# Reading a minibinder interface on a DUF669 protein

A tryptophan, offering its broad ring from a helix beside a patch of strands and loops, marks our site on a DUF669 domain-containing protein from Bacillota. We followed a 65-residue minibinder against it, one mutation at a time. All structures and binding effects here were computed, and none has been tested at the bench.

Target sequence: MSIFDGYKREEYHHLTPGDYRVVITEVQEAVSRTSGNPMLIVSVKPNGSDITIKHYIVKNQWFNRNLTELKDSFKIAEGDNEILGWIGAMGAAKLIEDDNGYMKVRRFISPQRQADLPEWQGEAPQRQQVSDFSQVDLDDDDLPF

Starting binder: GFYDLDDDDEEKYRSIVSEFLSFLRRGNTEPAAAAFDDLYYFLLNNFGMSRASTKRYIRRLKALQ

The two are predicted to dock like this:
Amino acid sequence: MSIFDGYKREEYHHLTPGDYRVVITEVQEAVSRTSGNPMLIVSVKPNGSDITIKHYIVKNQWFNRNLTELKDSFKIAEGDNEILGWIGAMGAAKLIEDDNGYMKVRRFISPQRQADLPEWQGEAPQRQQVSDFSQVDLDDDDLPF
Amino acid sequence: GFYDLDDDDEEKYRSIVSEFLSFLRRGNTEPAAAAFDDLYYFLLNNFGMSRASTKRYIRRLKALQ
Repeated sequence: MSIFDGYKREEYHHLTPGDYRVVITEVQEAVSRTSGNPMLIVSVKPNGSDITIKHYIVKNQWFNRNLTELKDSFKIAEGDNEILGWIGAMGAAKLIEDDNGYMKVRRFISPQRQADLPEWQGEAPQRQQVSDFSQVDLDDDDLPF
Repeated sequence: GFYDLDDDDEEKYRSIVSEFLSFLRRGNTEPAAAAFDDLYYFLLNNFGMSRASTKRYIRRLKALQ
């Protein structure tokens, strides 16, 4: 009997662009090597898929708008800035496909528009303070142009 | 692509590009670096553009100056 008996290649369901319920799996504070500006890196898992999508919220003139849209979508209270406590929160996102076929978050979707989205597949998410730290791939090129 | 943006995102995109090119024309490298971040993360979030693709896009924009 071989250790390889019963092996089959794992088949993954490919996501298509569209609106999905998503769960926060990780949130990091980071600093851009190019500008030195602080940012949040928010990792989300879409309904029905094992992928993780990173979304970047830079501390710039749009930060308040971008953070408000995120908090509204995930039902995070205005004063709740304990980012590790956001892990497990469920919201929704419009997903798009990049040039390489990877999914990206175009926009987080308000709670009012979430009711019609397909039910969460699998175990119900819960907000807990547990995450594996994801690698942050920041380009260290000081002259981006 | 860019024709998919709603009005608010399109206005944001135009503001980001305009500010970036303005700093480049004035030779202000430090503000241009911050403006590059705004452009890059906007394109990354909305279109999945890599840093390398963004640099190529910027080179085309600079050539039109």

At the outset, the binder's first helix rested on that tryptophan, the target's Trp62. Its second helix ran across the target's Tyr56 and the loop around Thr34.

## 1. G48I

We began in a binder loop, where Gly48 grazed the target's Asp98 and Lys104. With isoleucine, the variant was inferior by the score and could not be placed reliably. The loop may need glycine's small size or backbone freedom.

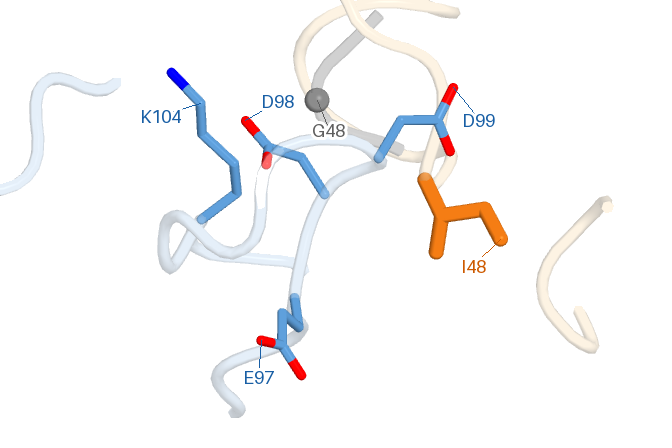
G48I overlaid near target Asp98 and Lys104, with the old side chain gray, the new one orange and target residues blue. The close-ups each come from a single predicted structure, whose polar contacts are dashed; a bond that most other predictions lack is treated as absent in the text.

## 2. D38E

Asp38, on the binder's second helix, hydrogen-bonded to target Asn60 and leaned on Trp62. Glutamate was predicted to bind worse, and its placement was uncertain. The charge was unchanged, so the extra length probably spoiled the fit.

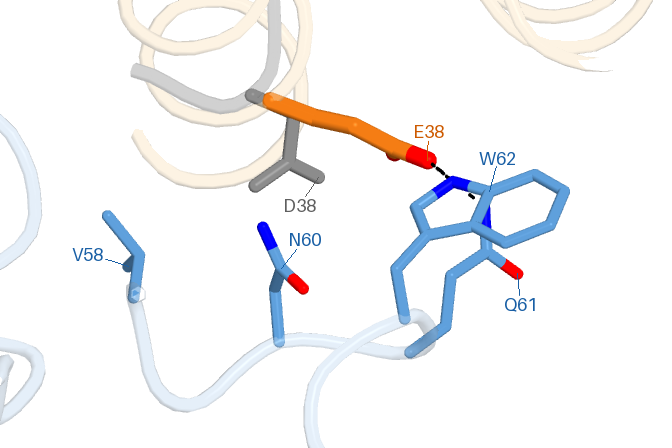
D38E beside target Asn60 and Trp62.

## 3. S15I

On the binder's first helix, Ser15 only brushed target Trp62. The isoleucine variant was predicted to bind far better and became the current lead. Ile15 packed against the ring, plausibly covering nonpolar surface that a small, polar serine could not.

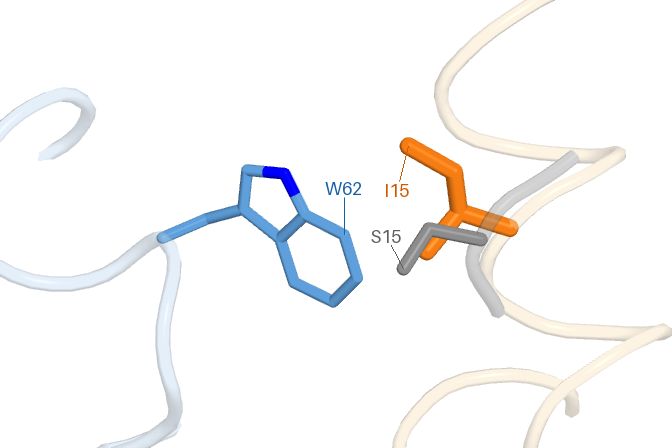
S15I beside target Trp62.

## 4. K12Q

One turn away, binder Lys12 also lay against target Trp62. Glutamine proved inferior to the current lead by the score. It kept the ring contact, while binder Asp37 traded a hydrogen bond to target Ser35's backbone for packing, possibly a poor exchange.

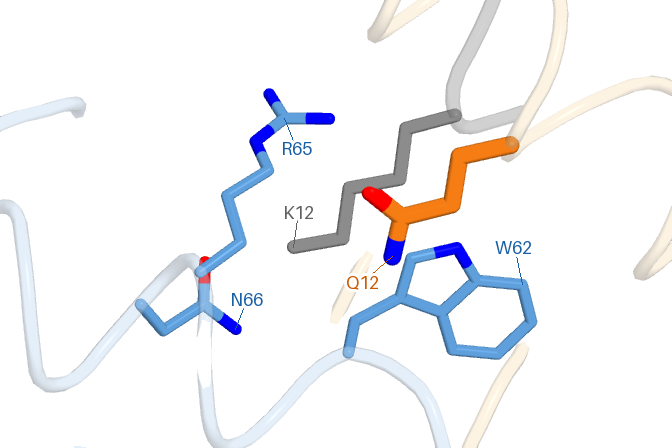
K12Q with target Trp62, Arg65 and Asn66.

## 5. L44Y

Next came Leu44, which rested on target Tyr56 from the binder's second helix. Predicted binding was far worse with tyrosine. Yet Tyr44 still touched Tyr56, and added packing and a hydrogen bond with target Lys104. These contacts do not explain the loss.

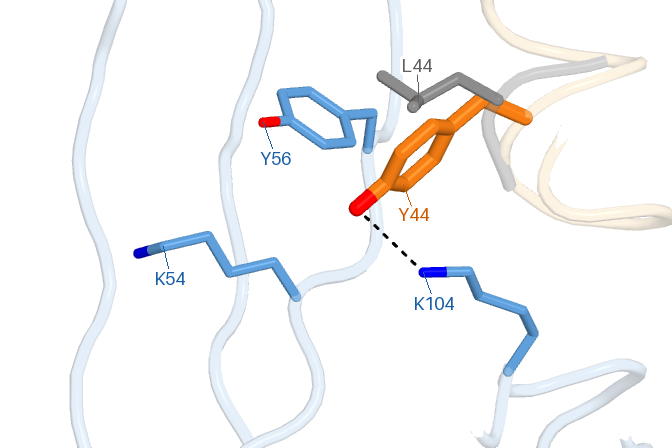
L44Y with target Tyr56 and Lys104.

## 6. F20L

Phe20, in the binder's first helix, made no lasting contact with the target. Leucine was superior by the score and joined S15I in the current lead.

Leu20 made none either. Elsewhere, binder Asp37 gained a hydrogen bond and packing with target Thr34, while binder Glu19 and Asp38 let go of target Gln61 and Trp62, respectively. Perhaps the smaller residue reseated the helices.

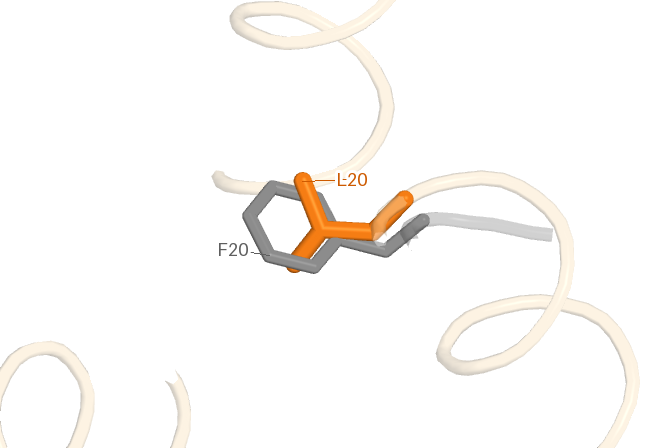
F20L, with no target residue close enough to draw.

## 7. G48I

In this background, binder Gly48 still skimmed target Asp98 and Lys104. Isoleucine was predicted to bind far worse. The binder moved, gaining a backbone hydrogen bond from Ile48 to target Asp99 but losing hydrogen bonds to target Thr34 and Ser35, which likely mattered more.

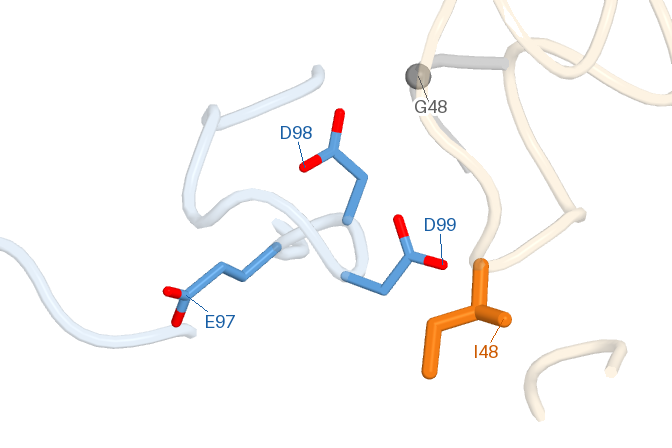
G48I in superimposed models, near target Glu97, Asp98 and Asp99.

## 8. D9E

Asp9, on the binder's first helix, formed a salt bridge with target Arg107. Glutamate left the score essentially level and was not kept. The bridge survived, suggesting that a flexible arginine can meet either acid.

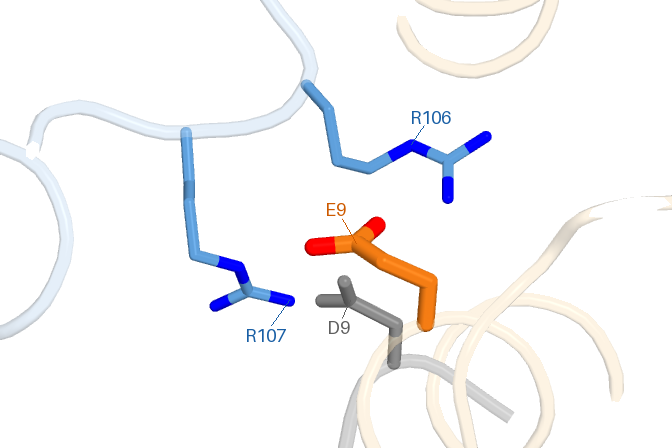
D9E with target Arg106 and Arg107.

## 9. N46D

On the binder's second helix, Asn46 packed against target Arg106. With aspartate, the variant was far inferior by the score. Asp46 formed a salt bridge with target Arg107, but the binder shifted and lost contacts with target Thr34 and Ser35. The new charge may have pulled it out of register.

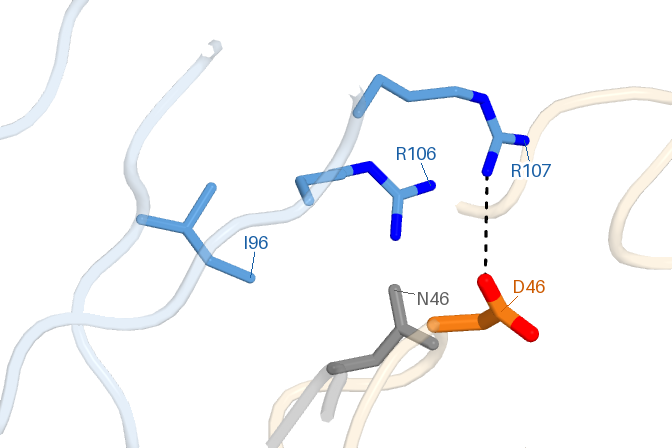
N46D with target Ile96, Arg106 and Arg107.

## 10. K12L

We returned to binder Lys12, lying on target Trp62. The leucine variant was predicted to bind far worse and found no dependable binding mode. Hydrophobicity was evidently not enough; this position may want a long side chain with a polar tip.

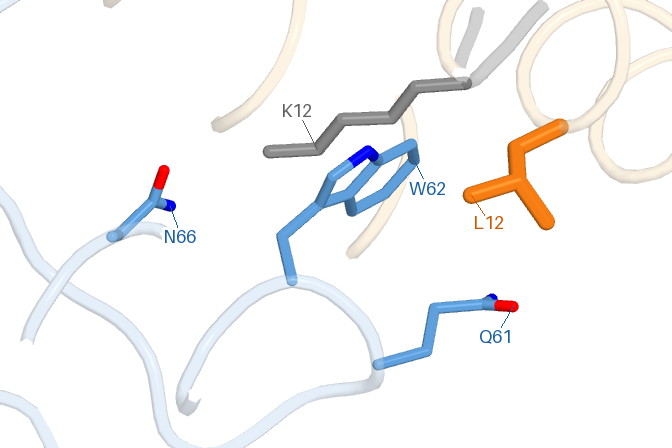
K12L with target Gln61, Trp62 and Asn66.

## 11. N45L

Asn45, on the binder's second helix, packed on target His55 and Tyr56 and hydrogen-bonded to the latter's backbone. Leucine was far inferior by the score, leaving the docking uncertain. Its side chain cannot make that bond, a likely cause.

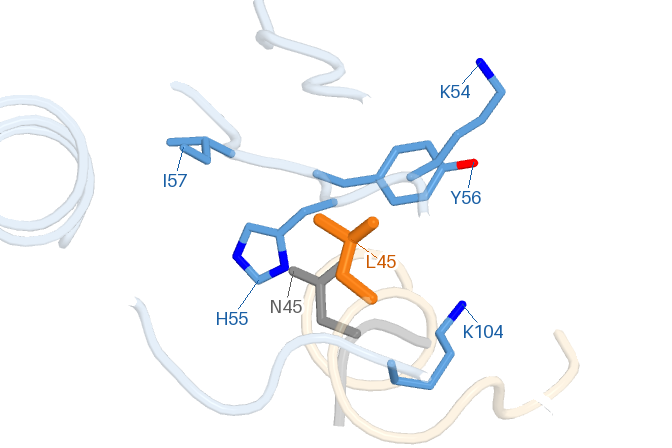
N45L overlaid near target His55 and Tyr56.

## 12. L44F

Here phenylalanine replaced binder Leu44, the neighbor of target Tyr56. Predicted binding was far worse, and no trustworthy arrangement emerged. Taken with the tyrosine result, this suggests that an aromatic ring fits poorly here.

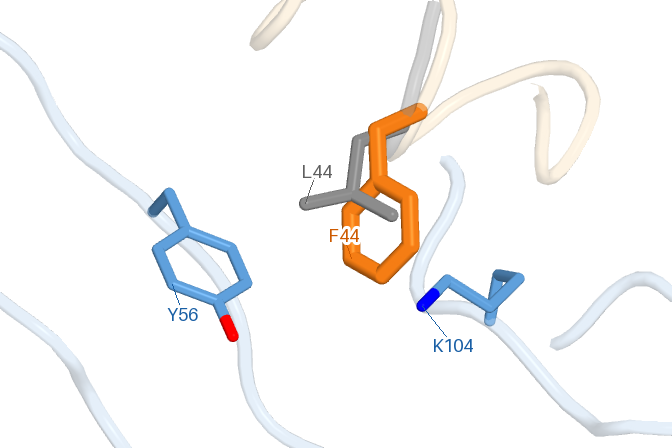
L44F overlaid near target Tyr56 and Lys104.

## 13. L44P

Proline then took the same helical position, facing target Tyr56. The variant was far inferior by the score. Pro44 only grazed target Lys104, the binder shifted, and its Asn45 stopped packing on Tyr56. Proline probably both distorted the helix and lacked leucine's reach.

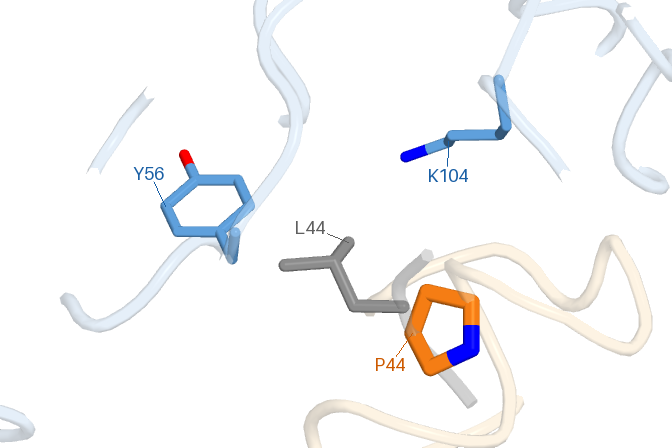
L44P with target Tyr56 and Lys104.

## 14. D6E

In the binder's N-terminal loop, Asp6 paired with target Arg107. Glutamate was predicted to bind about as well, so the current lead stood. Glu6 turned to target Lys94 while binder Asp8 took over Arg107, as though these acids could cover for one another.

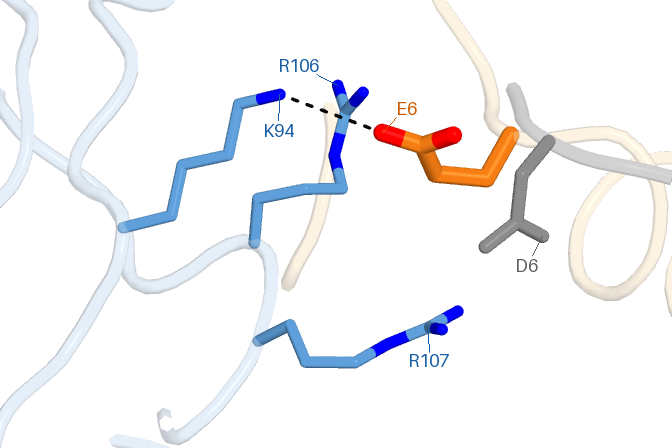
D6E with target Lys94, Arg106 and Arg107.

## 15. K12Q

Binder Lys12, still on target Trp62, was again changed to glutamine, now with Leu20 present. This variant was superior by the score and became the current lead.

Gln12 kept the ring contact and added a hydrogen bond to target Arg65, which its neutral amide can accept and lysine cannot. Only F20L separated this variant from the fourth, so that mutation may have brought the bond within reach.

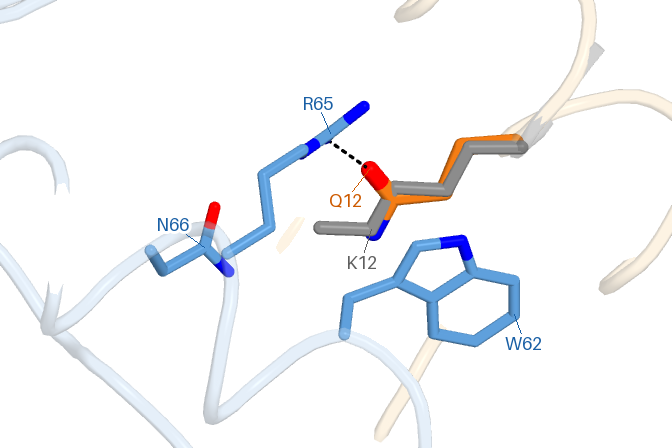
K12Q near target Trp62, Arg65 and Asn66.

## 16. A34S

Ala34, on the binder's second helix, lightly touched target Ser35 and Asn37. Serine was predicted to bind far worse. Its own contacts stayed faint, but the binder moved, and its Ala33 and Asp37 lost contacts with target Thr34. The added hydroxyl may have disturbed a close fit.

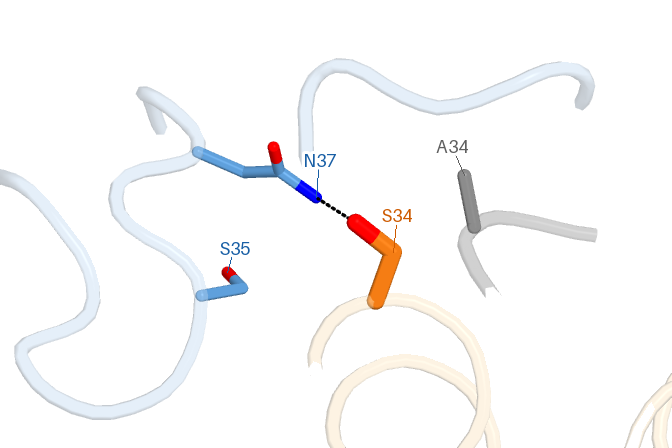
A34S with target Ser35 and Asn37.

## 17. G48I

Binder Gly48 now lay just within reach of target Asp98, Asn100 and Lys104. Isoleucine was far inferior by the score. Ile48 again made a backbone hydrogen bond with target Asp99, while the displaced binder's Asp37 lost hydrogen bonds to target Thr34. Bulk in this loop seemed to unseat the distant anchor.

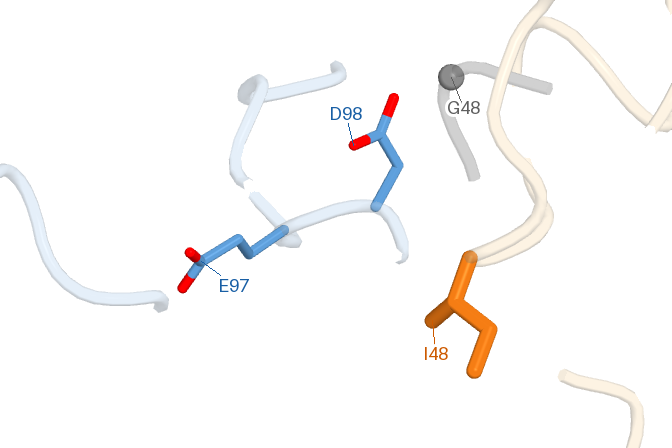
G48I in superimposed models, near target Glu97 and Asp98.

## What this target wants

The best design carried K12Q/S15I/F20L. It had a confidently modeled interface and was predicted to bind far better than the start.

Final binder: GFYDLDDDDEEQYRIIVSELLSFLRRGNTEPAAAAFDDLYYFLLNNFGMSRASTKRYIRRLKALQ

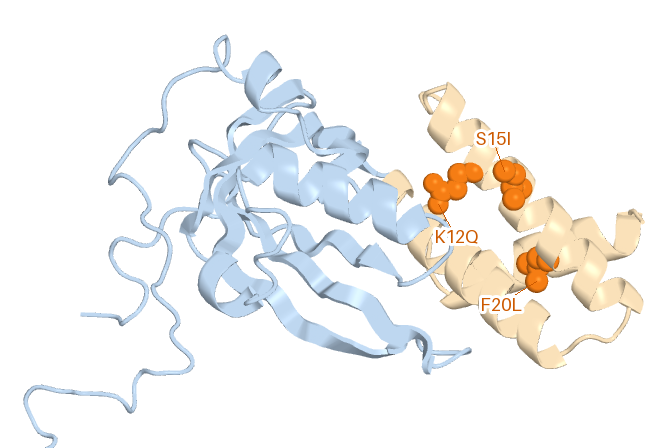
The final complex, with the target pale blue, the binder pale orange and the changed side chains as orange spheres.

The predictions favor covering target Trp62 with the binder's nonpolar Ile15 and Ile16. Beside them, they favor Gln12 reaching target Arg65, a benefit seen only with the binder's Leu20 in place.

On the binder's second helix, the models keep Asp37 hydrogen-bonded to target Ser32, Thr34 and Ser35, and Tyr41 against target Met39, Tyr56 and Val58, although neither was mutated. They favor a short acid at binder position 38 for target Asn60, leucine at 44 and asparagine at 45 for target Tyr56, and neutral asparagine at 46 for target Arg106. At binder positions 6 and 9, near target Arg107, either acid served.

The predictions argue against aromatics or proline at binder position 44, leucine at 12 or 45, serine at 34 and isoleucine in place of Gly48. Above all, they warn against gaining a local bond while loosening the hold on the target's Thr34 loop.